# Designing a minibinder against a Bacillus DDE domain-containing protein

Target, a DDE domain-containing protein from Bacillus: MGYFKGKQFKKDIILVAVGYYCRFSLSYRDISEILRERGISVHPTTIMHWVHEYGNLIYQIWKKKNKTSQSSWHLDATYIKVKGVWSYLYRAIYNYGHTLDFQLRKTRDYQAAYAFMKRLVKSFGEPTVLTTDKAPALLCAFKKLRKEGLYKETMHCTVKYRNNLIE

Starting minibinder: SMTIKEQISEKYDIAINVFTKMIKAYKRKIKKSSSKKKLKKLKESKEFVENELDLAEMYKYHLSKYTDEEVDEVVAENQ

Folding the sequences together gives this model.
């Protein structure tokens, strides 16, 4: 965590480090058994790569079919100083132009993300596409809200990652 | 022979199955853990996989609404 502060890193390097160290190591034997049953010999990080690479393709098909009726929200959270106090500023930006809404929060956790996203959809209706980074809090909040019946038809777009790692 | 759409759909089916099994394994390890530090790591890992599962299910849902021609067209455009 502090290792990445103040440094420039390619997203594919961060994804690889996180994938290998933190997220798949506990279940590699179970994964190997499942893949072997289907006749597939693939590392678990390759599976995550599939989700995101083909996700980008599916998003491009979606854009092509929905080009005339899009309302696009881009969500971020920025650490800023307000009246001498550091806070997280959540922002929603409409069609890459105007700020729809913002909220200052003490924390950047799941509950902050959930509250902000719920207020947005209640205030402005559902977008056709929602763009975020891959922060776990944002992904978890989106999942929860969909299960509550909100954002049901919204396409969730995440930041594109590099491809061509397969030889 | 499988179409490109069918090939992608099969990969999402594999991913969904794998992520589901990983979540079950994390749940079992969480129930047996006595270490607060280890428990926090396990919960974070489970949550990450749950988010990947949700994304995979969402992408598969949208893919299911497209024809082979629509998929093939965009694949060709990305060459």
């Amino acid at each position: 965590m502090g290792y990445f502060k103040g440094k420039q890193f390619k997203k594919d390097i961060i994804l690889v480090a996180v994938g290998y160290y933190c997220r798949f190591s506990l279940s590699y034997r179970d994964i190997s058994e499942i893949l072997r049953e289907r006749g597939i010999s693939v590392h678990p990080t390759t599976i995550m790569h599939w989700v995101h690479e083909y996700g980008n393709l599916i998003y491009q098909i979606w854009k092509k079919k929905n080009k005339t009726s899009q309302s696009s929200w881009h969500l971020d959270a920025t650490y800023i100083k307000v009246k001498g106090v550091w806070s997280y500023l959540y922002r929603a930006i409409y069609n890459y132009g105007h700020t729809l809404d913002f909220q200052l929060r003490k924390t950047r956790d799941y509950q902050a993300a959930y509250a902000f996203m719920k207020r947005l959809v209640k205030s402005f209706g559902e977008p056709t596409v929602l763009t975020t980074d891959k922060a776990p809090a944002l992904l978890c909040a989106f999942k929860k809200l969909r299960k509550e019946g909100l954002y049901k038809e919204t396409m969730h777009c995440t930041v594109k990652y590099r491809n061509n790692l397969i030889e | 022979s499988m179409t490109i759409k069918e090939q992608i759909s099969e990969k999402y089916d594999i991913a969904i199955n794998v992520f589901t099994k990983m979540i079950k394994a994390y749940k079992r390890k969480i129930k047996k853990s006595s270490s607060k530090k280890k428990l926090k790591k396990l919960k974070e890992s489970k949550e990450f996989v749950e988010n990947e599962l949700d994304l995979a299910e969402m992408y598969k849902y949208h893919l299911s609404k497209y024809t082979d021609e629509e998929v093939d067209e965009v694949v060709a455009e990305n060459q």

All structures and binding outcomes here are computed, and none has been measured.

## The helix 1 face and the helix 2–3 turn

Design 1 introduces A15E into binder helix 1, where alanine only grazes target I47 and V51. Compared with the reference (the best design so far, here the starting one), it is predicted to bind more weakly and is dropped. No reliable binding mode emerges, probably because a larger, charged side chain fits poorly against these hydrophobic residues.

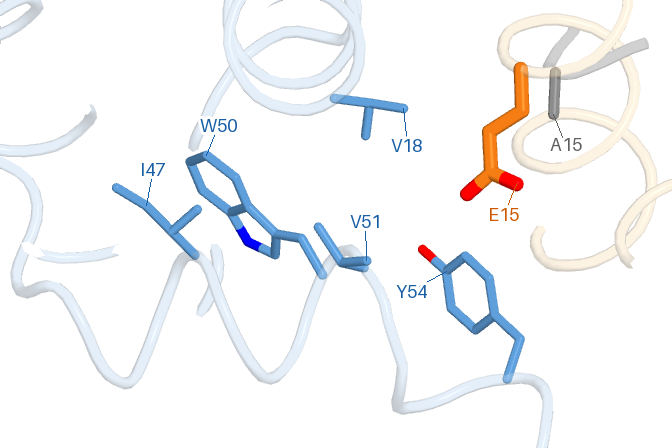
A15E near target I47, W50 and V51, with the old side chain gray, the new one orange and target residues blue. Each close-up shows one of several predicted models, with close polar atoms joined by dashes; the description keeps to bonds found in a majority of the models.

Design 2 combines D54R+Y66W+E70Q. Binder D54, in helix 2, touches target K143 and forms a salt bridge with R146; Y66, in the loop after that helix, rests on target I61, W62 and K65; E70, in helix 3, pairs with target K65. The combination is predicted to be damaging and gives no dependable pose. Removing the acidic partners of basic target residues could explain this, as could the bulky tryptophan.

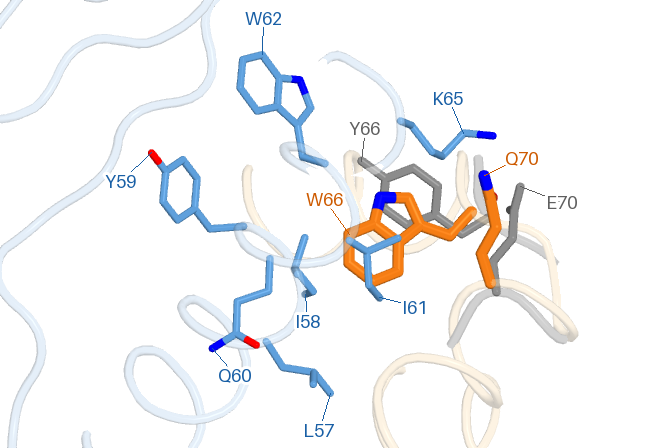
Y66W and E70Q laid onto the earlier pose, near target I61, W62 and K65.

Design 3 makes A25L in helix 1, where alanine brushes target D30. The substitution is predicted to be tolerated, with no clear gain, so the reference stays. Leucine reaches target L26 as well as D30, suggesting that this spot has spare room but offers little reward for filling it.

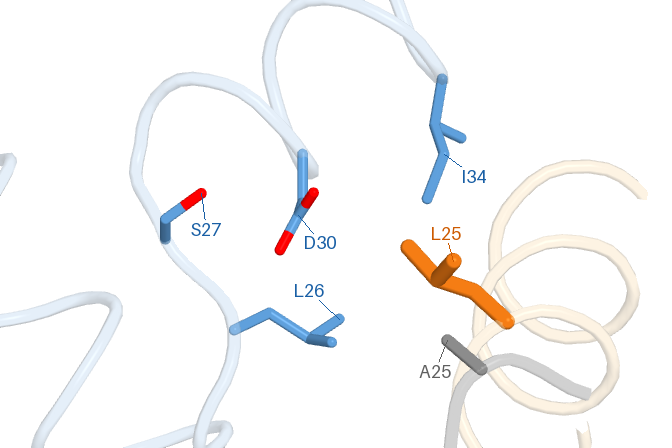
A25L beside target L26 and D30.

## Along helix 2

Design 4 pairs F48Q+L63V. Binder F48 lies against target R23, F24 and M48, while L63 contacts target I58. Together the substitutions are expected to reduce affinity, and the binder cannot be placed with confidence. Both remove nonpolar surface, but this design cannot separate their effects.

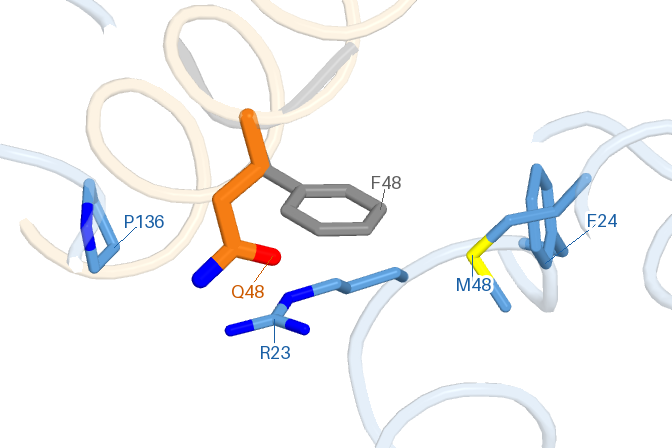
F48Q laid onto the earlier pose, near target R23, F24 and M48.

Design 5 tests L63F alone, replacing the leucine that meets target I58. It is predicted to weaken binding, leaving the pose uncertain. Since phenylalanine is also hydrophobic, shape is the likelier problem: a rigid ring may not fit where leucine does.

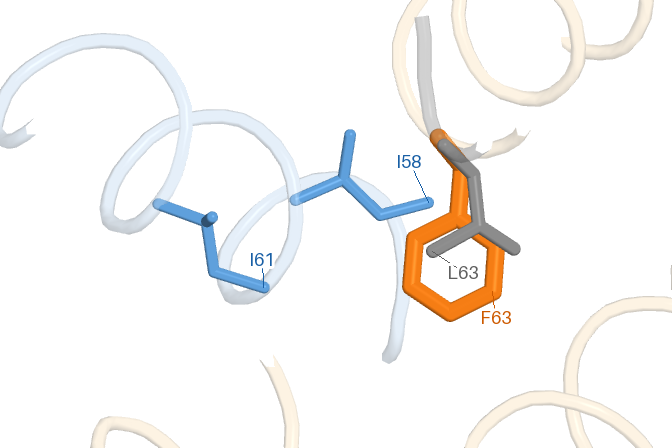
L63F near target I58 and I61.

Design 6 isolates F48Q, removing the ring that touches target R23, F24 and M48. This design is predicted to bind more weakly, again without a reliable pose. The glutamine is therefore enough to do harm, plausibly because its amide gives up water without finding good hydrogen-bond partners on this largely nonpolar patch.

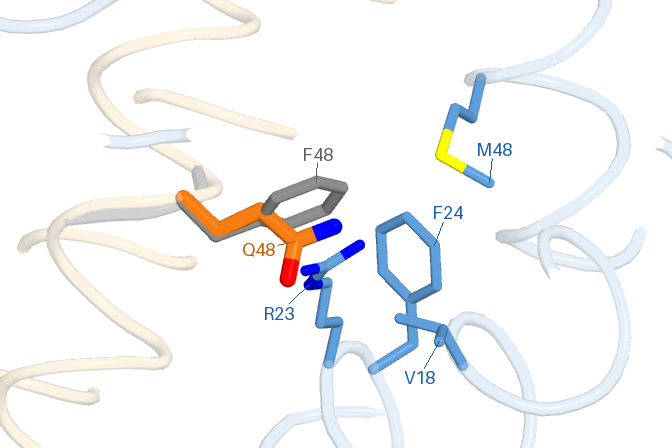
F48Q on the earlier pose, with target V18, R23, F24 and M48.

Design 7 carries F48N+V49T, replacing the same ring and a neighboring valine that has no lasting target contact. The pair is predicted to be damaging, and no trustworthy complex results. This fits the idea that position 48 dislikes an amide, although the threonine may contribute.

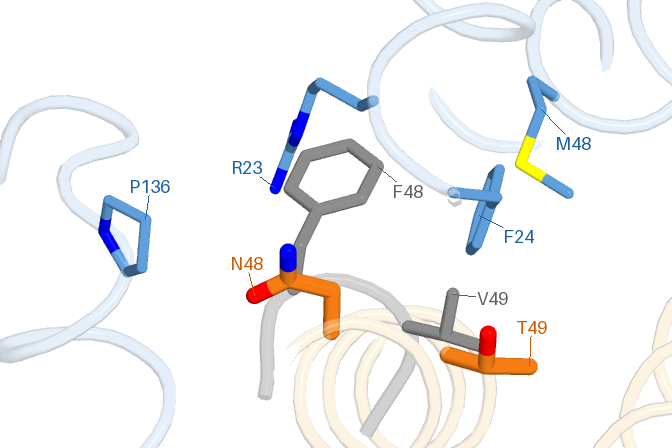
F48N and V49T near target R23, F24 and M48.

Design 8 makes E50R+N78Y. Binder E50 forms a salt bridge with target K143, and N78, at the end of helix 3, hydrogen-bonds to target Q60. Affinity is expected to fall, and the pose is unresolved. Arginine may repel the lysine, or tyrosine may be too large for the asparagine's place. The starting design remains the reference.

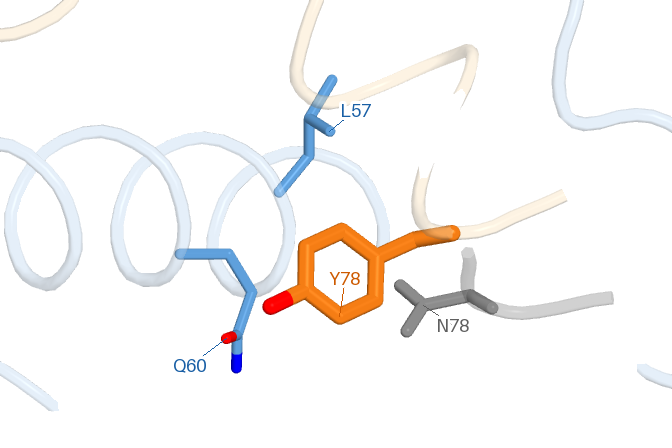
N78Y near target L57 and Q60.

Design 9 makes D54L, replacing the aspartate that contacts target K143 and R146. The substitution is predicted to strengthen binding, and this design becomes the reference. The pose shifts: L54 settles against target F102, in a strand, while binder N51 meets target Q103 and hydrogen-bonds to the backbone of L104. Binder K11 gains a hydrogen bond to target Y54, and the bridge from binder E50 to target K143 disappears. Hydrophobic packing and backbone bonding along the strand seem to outweigh the lost salt bridges, which exposure to water tends to weaken anyway.

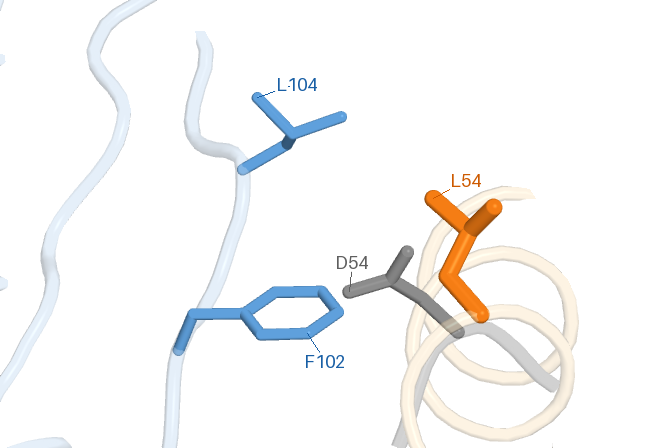
D54L beside target F102 and L104, with the old binder laid onto the new pose.

## Contacts across the helical bundle

Design 10 adds K11E+D13S+E70D. In helix 1, binder K11 lies against target W50 and Y54 and hydrogen-bonds to the latter, while D13 makes no persistent contact; E70 pairs with target K65. The set is predicted to be tolerated, performing much like the reference, and is not kept. E11 and D70 preserve their predecessors' contacts, and S13 stays free. Position 11 may thus depend more on reach and hydrogen bonding than on the sign of its charge.

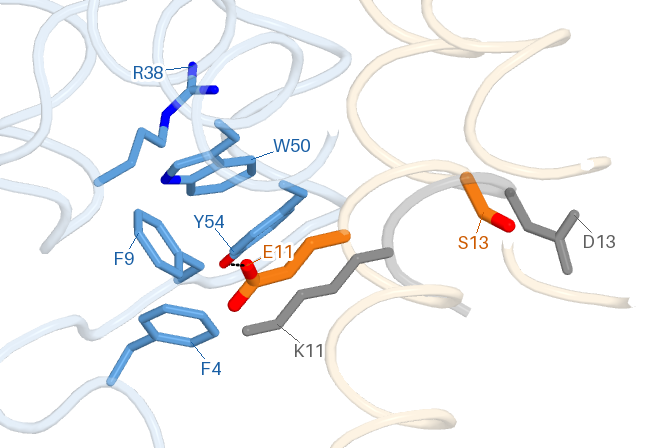
K11E and D13S, with target F4, R38, W50 and Y54.

Design 11 tries V18P+F19L+E70W. Binder V18 touches target L35 and I47, F19 covers target I47, M48 and V51, and E70 bridges to target K65. This design is predicted to bind much more weakly and has no credible pose. Proline is a natural suspect, since it lacks the backbone NH that a helix needs, but the smaller residue at 19 and the lost charge at 70 could also matter.

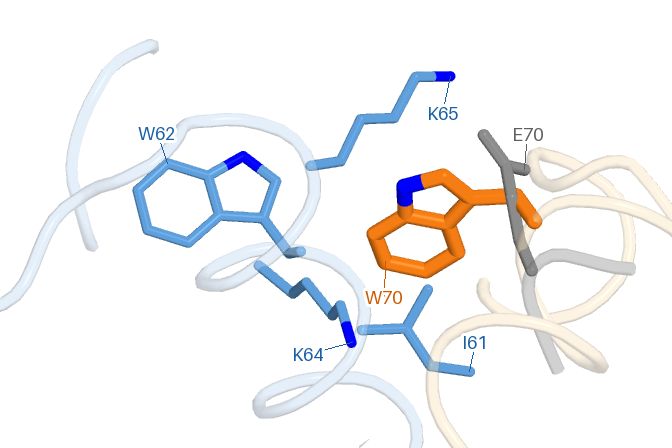
E70W laid onto the earlier pose, near target K64 and K65.

Design 12 combines M22F+V49I+N51V. Binder M22 and V49 both contact target F24, and N51 lies along target Q103 and L104, bonding to the L104 backbone. These substitutions are expected to reduce affinity sharply, with no convincing placement of the binder. Valine cannot make asparagine's side-chain hydrogen bonds, and the larger residues may crowd target F24; their shares cannot be told apart.

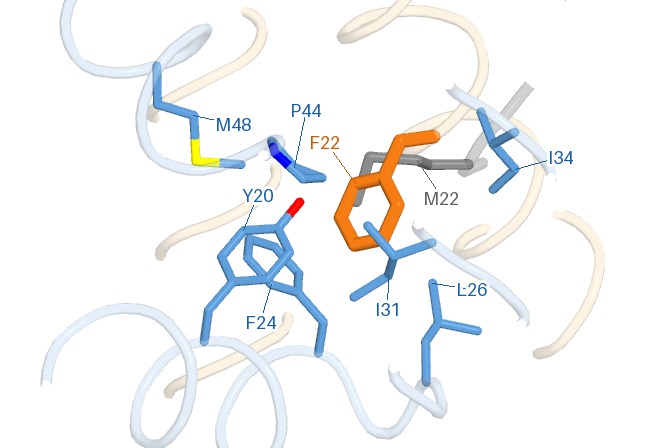
M22F laid onto the earlier pose, near target F24, L26 and I34.

Design 13 makes Y26I+L55Q+N78I. Binder Y26 touches target F24 and L26 and hydrogen-bonds to the F24 backbone; L55 sits against target V51, D101 and F102; N78 now only skims target L57. The trio is predicted to weaken binding and yields no settled pose. Losing the tyrosine hydroxyl or putting an amide between hydrophobic residues could each be responsible, and the reference is unchanged.

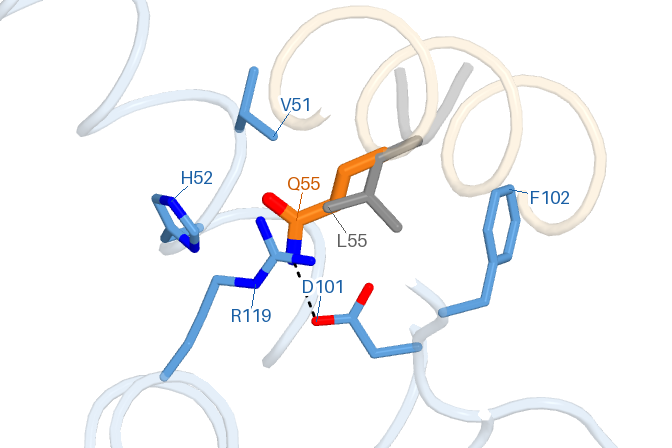
L55Q among target V51, D101 and F102.

## The aromatic patches

Design 14 pairs F48M+Y66F. Binder F48 now contacts target F24 and M48, and Y66 rests on target I61, W62 and K65. The pair is predicted to be strongly advantageous and is carried forward as the reference. F66 keeps the tyrosine's partners and adds target I58. Nearby, binder H62 gains contacts with target I58, W62 and the T99 backbone, while L63 leaves target I58. Removing the hydroxyl may let the ring sit more snugly in this nonpolar patch. Binder M48 has no consistent contact, so the contacts do not explain its role, and neither substitution can take sole credit.

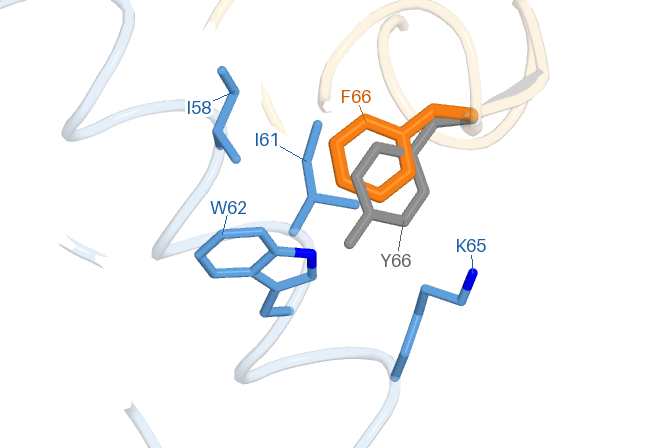
Y66F among target I58, I61, W62 and K65, with the old binder laid onto the new pose.

Design 15 adds K11R+E44D+E57K. Binder K11 contacts target W50 and Y54, whereas E44 and E57, in helix 2, have no regular partners. The set is expected to enhance affinity and is kept. R11 retains those contacts, including the hydrogen bond, and also reaches target F4; arginine's flat guanidinium group often sits well against aromatic rings. D44 and K57 stay off the target, though they could act indirectly. Elsewhere, binder K29 pairs with target D30, and binder E47 loses a bridge to target K106.

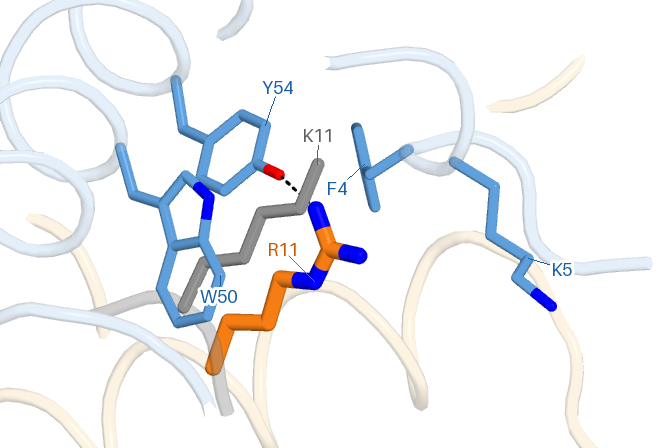
K11R beside target F4, W50 and Y54.

## What this target wants from a binder

Design 15 is the best overall. It carries K11R+E44D+F48M+D54L+E57K+Y66F and is predicted to bind much more tightly than the starting design, with a confidently modelled interface.

Final sequence: SMTIKEQISERYDIAINVFTKMIKAYKRKIKKSSSKKKLKKLKDSKEMVENELLLAKMYKYHLSKFTDEEVDEVVAENQ

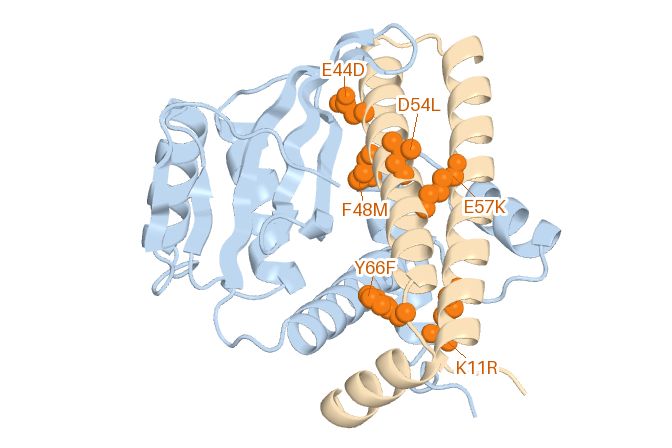
The final complex, with the target pale blue, the binder pale orange and side chains that differ from the start as orange spheres.

The predictions favor a hydrophobic center. Binder V18, F19 and M22 cover the target surface around I47, V51 and F24, while L54 and L55 meet target F102 and F66 fills the patch around target I58, I61 and W62. Leucine at 54 has the clearest support, having been tested alone. Position 48, near target F24, appears to want a nonpolar residue, though not necessarily a ring.

Around this center, the models favor a long, hydrogen-bonding side chain at 11, beside target F4, W50 and Y54, with arginine in the best design. They also retain binder Y26 and N51, which bond to the target backbone, and an acid at 70 facing target K65, though none of these was tested alone.

The predictions argue against glutamate at 15, an amide at 48 and phenylalanine at 63. With less certainty, because they came in combinations, they also discourage proline within helix 1, extra bulk at 22 and a polar residue at 55.